# Editing a nanobody against purine nucleoside phosphorylase

Target, purine nucleoside phosphorylase: MLPAFAKWAGPSWPGVSAFCSERAGGVSQAPYAGMNLGIHVGDDPSAVAENRARLRTQLPADPCWLDQVHGTEVFDADASSEAQQSTLVNDSVSVWHPPRADAAITQTPGRVLAILTADCLPVVIVDEAATIIGAAHAGWRGLVGGVLESTLTRMAQATGASSSWKAWIGPAIGPQAFEVGADVRDAFLADDAGNDACFVPRLDVPGKWWADLPELAARRLRRAGVAQVELSGRCTVSEPSRYFSYRRDGTTGRIATLAWLNA

Starting nanobody: QVQLVESGGGLVQPGGSLRLSCAASGSISSFDYVGWYRQAPGEQRESVASMSTRGYTTYADSVKGRFTISRDNAKNTVALQMNSLKPEDTAVYYCHADTFVTRAMIIYWGQGTQVTVSS

Modelled complex:
Amino acid sequence: MLPAFAKWAGPSWPGVSAFCSERAGGVSQAPYAGMNLGIHVGDDPSAVAENRARLRTQLPADPCWLDQVHGTEVFDADASSEAQQSTLVNDSVSVWHPPRADAAITQTPGRVLAILTADCLPVVIVDEAATIIGAAHAGWRGLVGGVLESTLTRMAQATGASSSWKAWIGPAIGPQAFEVGADVRDAFLADDAGNDACFVPRLDVPGKWWADLPELAARRLRRAGVAQVELSGRCTVSEPSRYFSYRRDGTTGRIATLAWLNA
Amino acid sequence: QVQLVESGGGLVQPGGSLRLSCAASGSISSFDYVGWYRQAPGEQRESVASMSTRGYTTYADSVKGRFTISRDNAKNTVALQMNSLKPEDTAVYYCHADTFVTRAMIIYWGQGTQVTVSS
Repeated sequence: MLPAFAKWAGPSWPGVSAFCSERAGGVSQAPYAGMNLGIHVGDDPSAVAENRARLRTQLPADPCWLDQVHGTEVFDADASSEAQQSTLVNDSVSVWHPPRADAAITQTPGRVLAILTADCLPVVIVDEAATIIGAAHAGWRGLVGGVLESTLTRMAQATGASSSWKAWIGPAIGPQAFEVGADVRDAFLADDAGNDACFVPRLDVPGKWWADLPELAARRLRRAGVAQVELSGRCTVSEPSRYFSYRRDGTTGRIATLAWLNA
Repeated sequence: QVQLVESGGGLVQPGGSLRLSCAASGSISSFDYVGWYRQAPGEQRESVASMSTRGYTTYADSVKGRFTISRDNAKNTVALQMNSLKPEDTAVYYCHADTFVTRAMIIYWGQGTQVTVSS
């Protein structure tokens, strides 16, 4: 039996529902125990299907699952895209593919956006009036590559008017756990020298830093004009009973951040 | 090849009941989801009810409390009990069975059975 949404991390925004699922419950076995929502990680597909069916009972619609590739593509979930995402094999068989993207947007109330993670940042973005919502998957490559900026650009294009944004950064790998090398650090410093504040050298480990990935995202959001950036403050590594973490466990499951505009 | 054959459709008065049945040529327990979609003229096909391998059910809001999905693994059938039928329930009803693969879902469809509520 899955716990109610009230215990899952999420923002308290009028007109919006958003939350990050947890690993408790579900039917997946080790190393994916228990509520694994990712189909691409090597778990039993029927266990993932069961977990997703259980999740679905708490949602207004089927989530718009993405084929996330750590890029910057943004999927418009309001497109009539079943023909674009499905292939008829014959009159009695279809094959449906999730869109290849690391973010999605919608203006349709009740349409559920979904971001799968196990340490990468899930970011939910909404305008102040709750007329459009976006969700993005920001691992460090997608983040420095501009996935959040691409999401905001597509949201602004879709509304034609709004420039007053709010963002919520869900559970992700925290600064006490995210060890990186020079390649990551140098990429962010080349983008903005002020990002140096988000990296603490590991004095006993030359060439390594602790990176504050949530704050790197918050800085980019603020630079892009997002006035209110809220952090969940949850670390996926340090809370193993709540969250899957690739950095902690290697082969593991995925949690999902679900977000939609209330009808 | 998996084949799904619906039966039980027909004409019924408002407030009446029908029971749809779907016979599968293979084991329905091997699918991740089984269920029913419907399509009214000029509309998109919409999910009505579905059931996971372990029996977790989901219903469209418009049918919740009136329709019940069930299955019989021994007979390889999926059924939809439809009570308190309304003219708005008039549609072709399609049985479906779904299987996840690594990055996609394969959906097998029946040919459909017409349900008409006297309107």

The site had two main parts. The binder's CDR1 and CDR2 lay against a target helix bearing A49, E50, A53, R54 and R56. CDR3 and the adjoining framework made backbone hydrogen bonds along target S92 to W96, which was mostly strand, while CDR3 also reached target loop residues H40 and D67.

All structures and binding outcomes described here were computed rather than measured. Numbering is sequential along each chain and follows no antibody scheme.

## 1. Candidate D32Y

Binder D32, in CDR1, rested against target A49. Introducing tyrosine brought a decline in predicted binding.

The candidate could not be placed confidently on the target, so its contacts were unknown. The ring may have been too bulky to sit beside the helix.

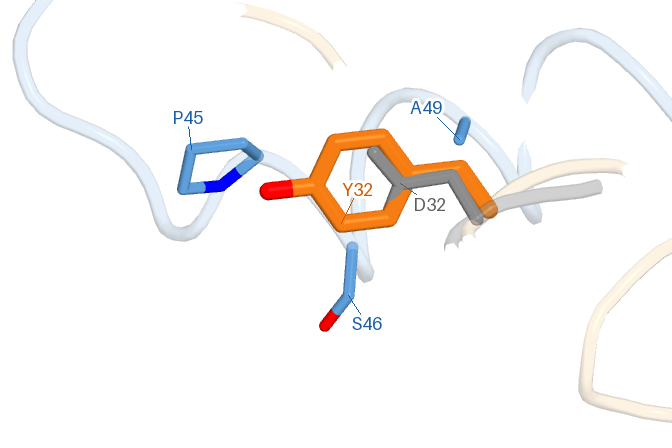
D32Y is shown with the old side chain in gray, the new one in orange, and target P45, S46 and A49 in blue. These views use one predicted model apiece and draw its polar contacts as dashes; a bond that most other predictions lack is treated as absent in the text.

## 2. Candidate I106T

In CDR3, binder I106 only grazed target V93, S94 and V95. Its replacement by threonine was predicted to be unfavorable.

Threonine brushed the same residues, so the contacts did not explain the loss. Both side chains are β-branched and suit a strand, which left threonine's smaller size and greater polarity as possible causes.

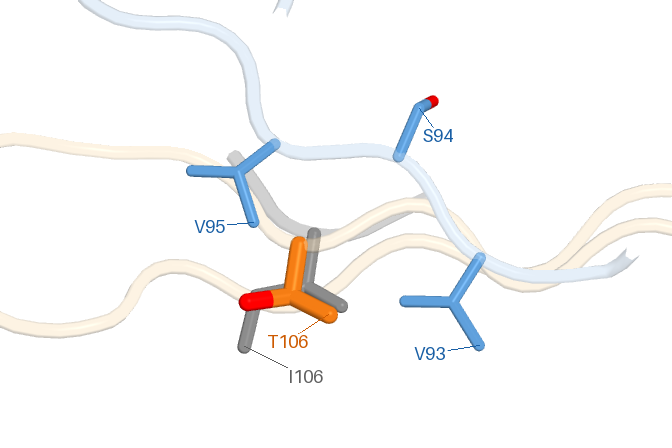
I106T is shown beside target V93, S94 and V95.

## 3. Candidate T58N

Binder T58, in CDR2, lay against target R56. Following the edit to asparagine, the complex showed improved binding in the prediction.

N58 kept that contact and added hydrogen bonds to the backbone of target A53 and T57. Its amide reaches farther than threonine's hydroxyl, which probably let it engage the end of the helix. This candidate became the parent.

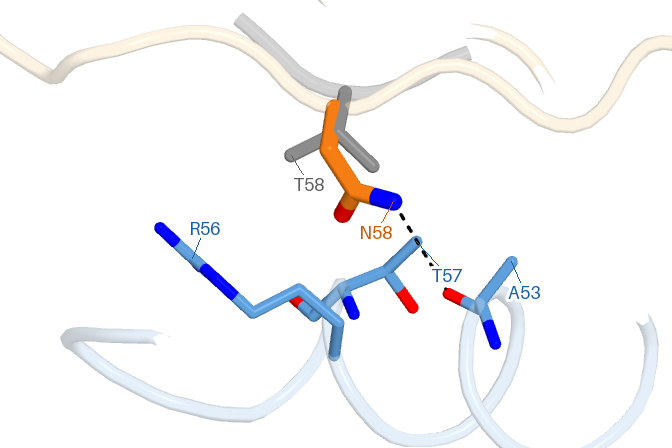
T58N is shown with target A53, R56 and T57.

## 4. Candidate F100R

Binder F100, in CDR3, nestled against target I39, P45 and A49. When it was changed to arginine, the parent was predicted to be by far the better binder.

R100 retained only target I39 of those three and came close to target R52, while binder M105 gained packing against target W96. The likely cost was twofold: a nonpolar patch lost its cover, and two positive charges were brought together.

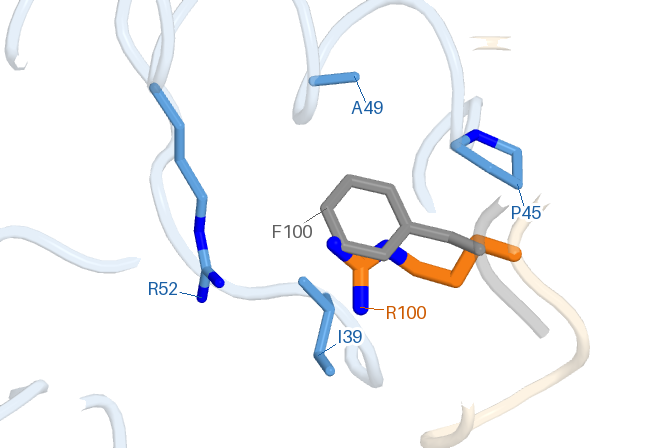
F100R is shown among target I39, P45, A49 and R52.

## 5. Candidate Y56W

Binder Y56, in CDR2, leaned on target E50 and R54. With tryptophan in its place, the modelled interaction suffered greatly.

No reliable bound arrangement emerged. One plausible reading was that the space against the helix could not accommodate the larger, fused ring system.

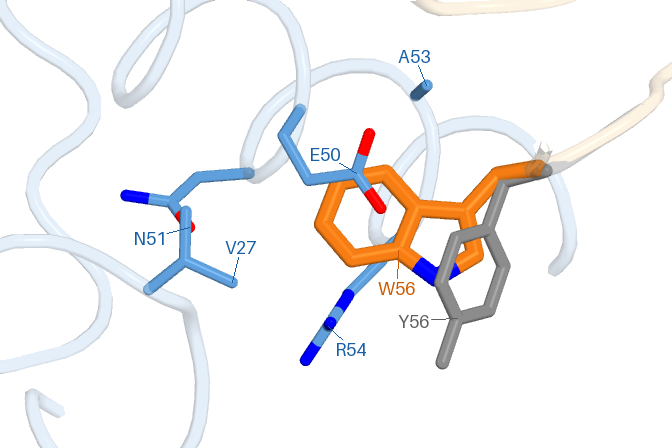
The Y56W variant is laid onto the parent's pose, with target V27, E50, N51, A53 and R54.

## 6. Candidate M105K

Binder M105, in CDR3, shared a backbone-to-backbone hydrogen bond with target W96. Introducing lysine gave a large improvement in predicted binding.

K105 preserved that bond, packed against W96 and formed a salt bridge with target E82. Lysine seemed to suit both neighbors, offering a hydrocarbon stem to the ring and a positive tip to the carboxylate. Elsewhere, binder Y37 and D32 gained hydrogen bonds to target E82 and S46, respectively, and binder Y33 gained contact with target A53. This candidate, which also carried T58N, became the parent.

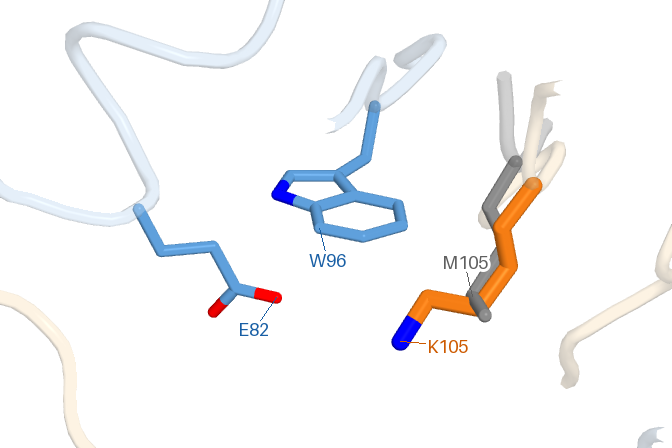
M105K is shown with target E82 and W96.

## 7. Candidate V101I

Binder V101, in CDR3, made only glancing contact with target P45. Enlarging it to isoleucine had essentially no effect on computed binding.

I101 remained at the fringe, so its extra carbon probably found little to bury. Binder N58 gained packing against target T57, but the edit was not kept.

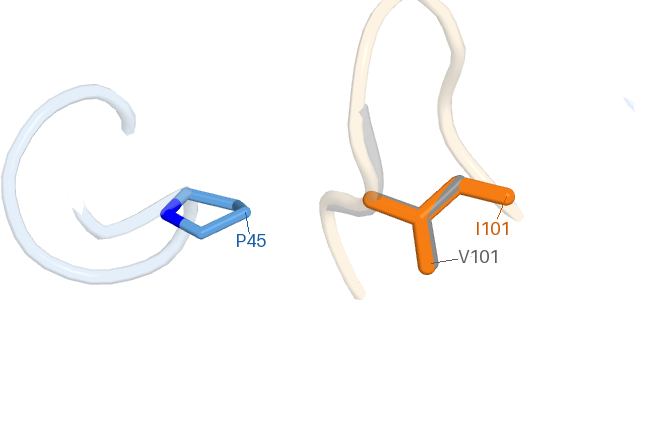
V101I is shown near target P45.

## 8. Candidate R103S

Binder R103, in CDR3, lay against target H40 and formed a salt bridge with target D67. Following the edit to serine, the modelled complex showed impaired binding.

S103 touched target H40 and P98, but the bridge was gone. Binder S52 gained packing against target E50, whereas binder D32 and Y33 lost packing against target S46 and A53, and binder Y37 lost its hydrogen bond to target E82. Serine may have been too short to make a polar link to these loops.

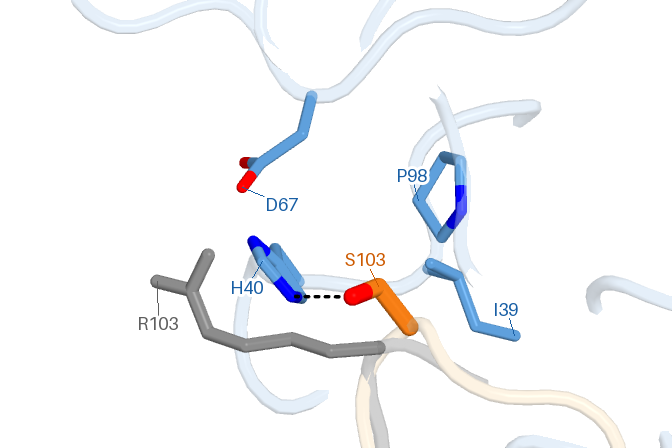
R103S is shown with target I39, H40, D67 and P98.

## 9. Candidate Y59S

Binder Y59, in CDR2, hydrogen-bonded to target R56 through its own backbone. With serine there, the candidate roughly matched the parent in predicted binding.

S59 made the same bond. A main-chain contact can survive a change of side chain, which probably explained why the ring was dispensable. The parent was retained.

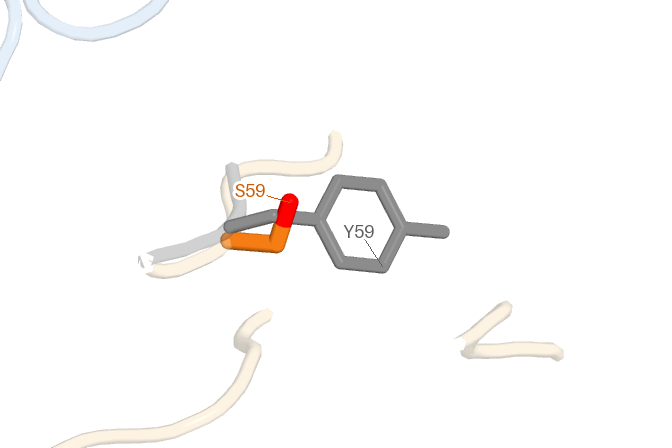
Y59S is shown with no target residue close enough to be drawn.

## 10. Candidate R103H

Binder R103, the partner of target H40 and D67, was next changed to histidine. The predicted interaction was largely unaffected.

H103 lost the salt bridge but both packed against and hydrogen-bonded to target H40, and binder N58 gained packing against target T57. Read beside the serine result, this suggested that one polar link to the loops could stand in for another. The parent kept its arginine.

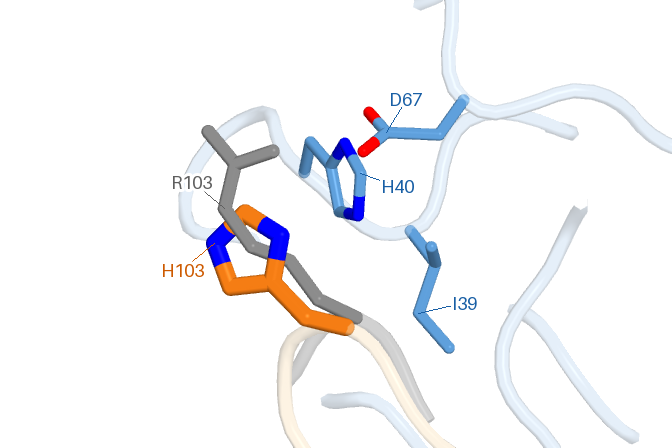
R103H is shown with target I39, H40 and D67.

## 11. Candidate Y56V

In the current parent, binder Y56 spread across target E50, A53, R54 and T57. Introducing valine yielded an improvement in predicted binding.

V56 touched only target A53 and R54. Binder T53 also lost a backbone hydrogen bond to target E50, and binder R54 came near the like-charged target R54, so the contacts did not account for the gain. Taken with the tryptophan result, it suggested that a compact side chain fitted the helix more easily. Y56V joined T58N and M105K in the new parent.

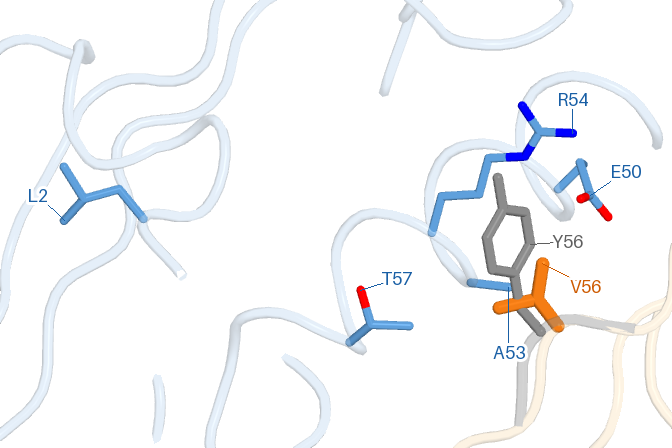
Y56V is shown with target L2, E50, A53, R54 and T57.

## 12. Candidate F100D

Binder F100 still covered target I39, P45 and A49. Replacing it with aspartate was computed to be strongly unfavorable.

D100 touched only target I39. Binder D32 lost its packing against target S46, and binder Y37 and K105 both lost their links to target E82. Since either charge had fared badly here, loss of the hydrophobic ring was a likelier common cause than repulsion from target R52.

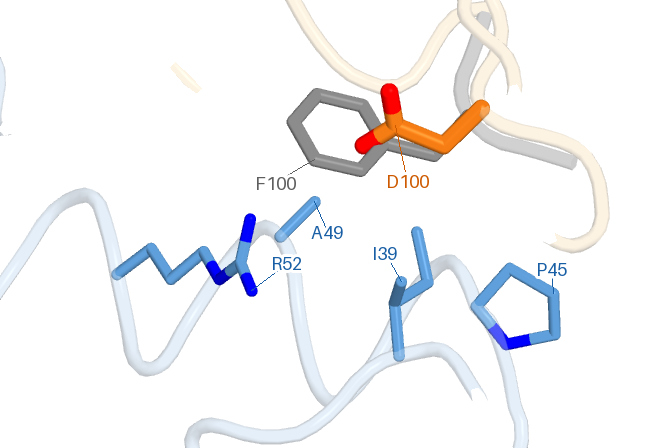
F100D is shown among target I39, P45, A49 and R52.

## 13. Candidate T57L

Binder T57, in CDR2, scarcely reached the target's own T57. Following the edit to leucine, the complex showed essentially unchanged predicted binding.

L57 was just as peripheral, so its added hydrophobic surface probably went unused. The edit was not carried forward.

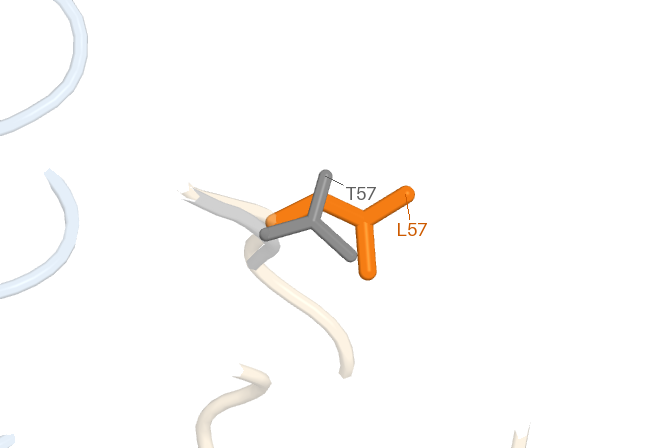
T57L is shown without target residues, as none lay close enough to be drawn.

## 14. Candidate I106H

Binder I106 still skimmed target V93, S94 and V95. When histidine replaced it, the parent was predicted to be much the better binder.

H106 packed against target V95, and binder R103 gained a hydrogen bond to target H40. However, binder Y37 lost its bond to target E82, and binder F100 lost contact with target P45. With both polar replacements faring poorly, isoleucine may have served to hold CDR3 in shape.

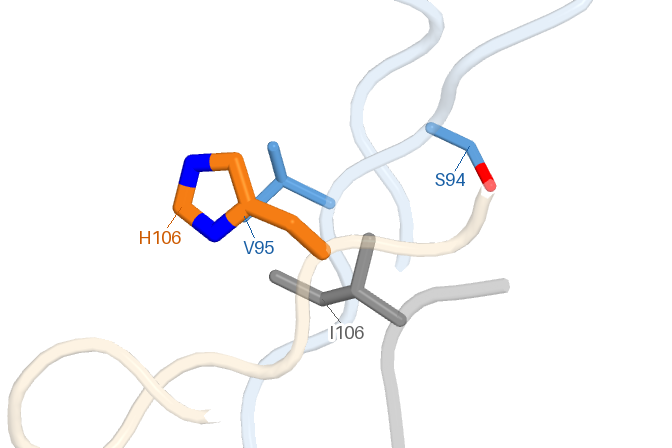
I106H is shown with target S94 and V95, the parent being laid onto the new pose.

## 15. Candidate K105F

Binder K105 formed a salt bridge with target E82 and held target W96 through packing and a backbone hydrogen bond. With phenylalanine substituted, the predicted interaction suffered.

F105 kept both contacts with W96, while binder F100 and I107 gained packing against target R52 and W96, respectively. Target E82, however, lost both the salt bridge and its hydrogen bond from binder Y37. Extra packing apparently could not replace these polar links, and lysine was retained.

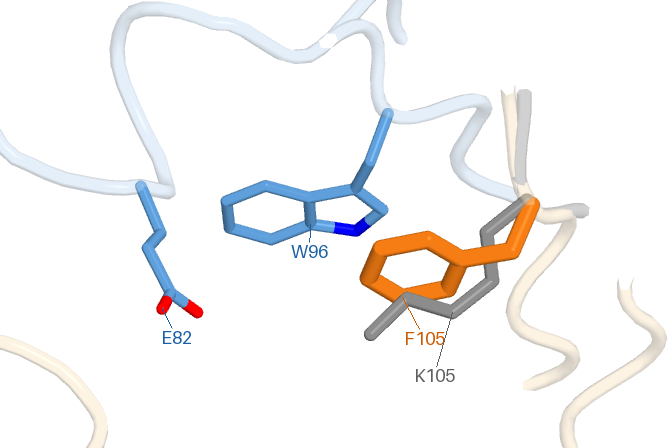
K105F is shown with target E82 and W96.

## The best design and what the target favored

The best design carried Y56V, T58N and M105K. It was predicted to bind far better than the starting nanobody, and its interface was modelled with confidence.

Final nanobody: QVQLVESGGGLVQPGGSLRLSCAASGSISSFDYVGWYRQAPGEQRESVASMSTRGVTNYADSVKGRFTISRDNAKNTVALQMNSLKPEDTAVYYCHADTFVTRAKIIYWGQGTQVTVSS

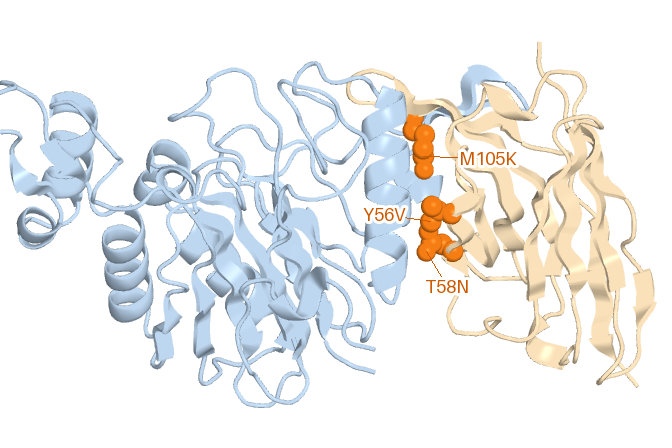
The final complex is shown with the target in pale blue, the binder in pale orange, and the side chains that differ from the start as orange spheres.

In CDR3, the predictions favored a hydrophobic ring at binder position 100, covering target I39, P45 and A49, and lysine at 105, joining binder Y37 in engaging target E82. Binder position 103 accepted arginine or histidine, each making a polar link to a target loop. Binder residues 105, 107 and 109 supplied backbone pairing with target W96, S94 and S92.

Along the target helix, the predictions favored compact valine at binder position 56 and asparagine at 58, whose amide could reach the target backbone. Binder positions 57, 59 and 101 each tolerated the one replacement tried.

The predictions argued against giving the binder a charge at 100, tyrosine at 32, tryptophan at 56, serine at 103 or a nonpolar side chain at 105. They also disfavored polar replacements for binder I106, even though that residue hardly met the target.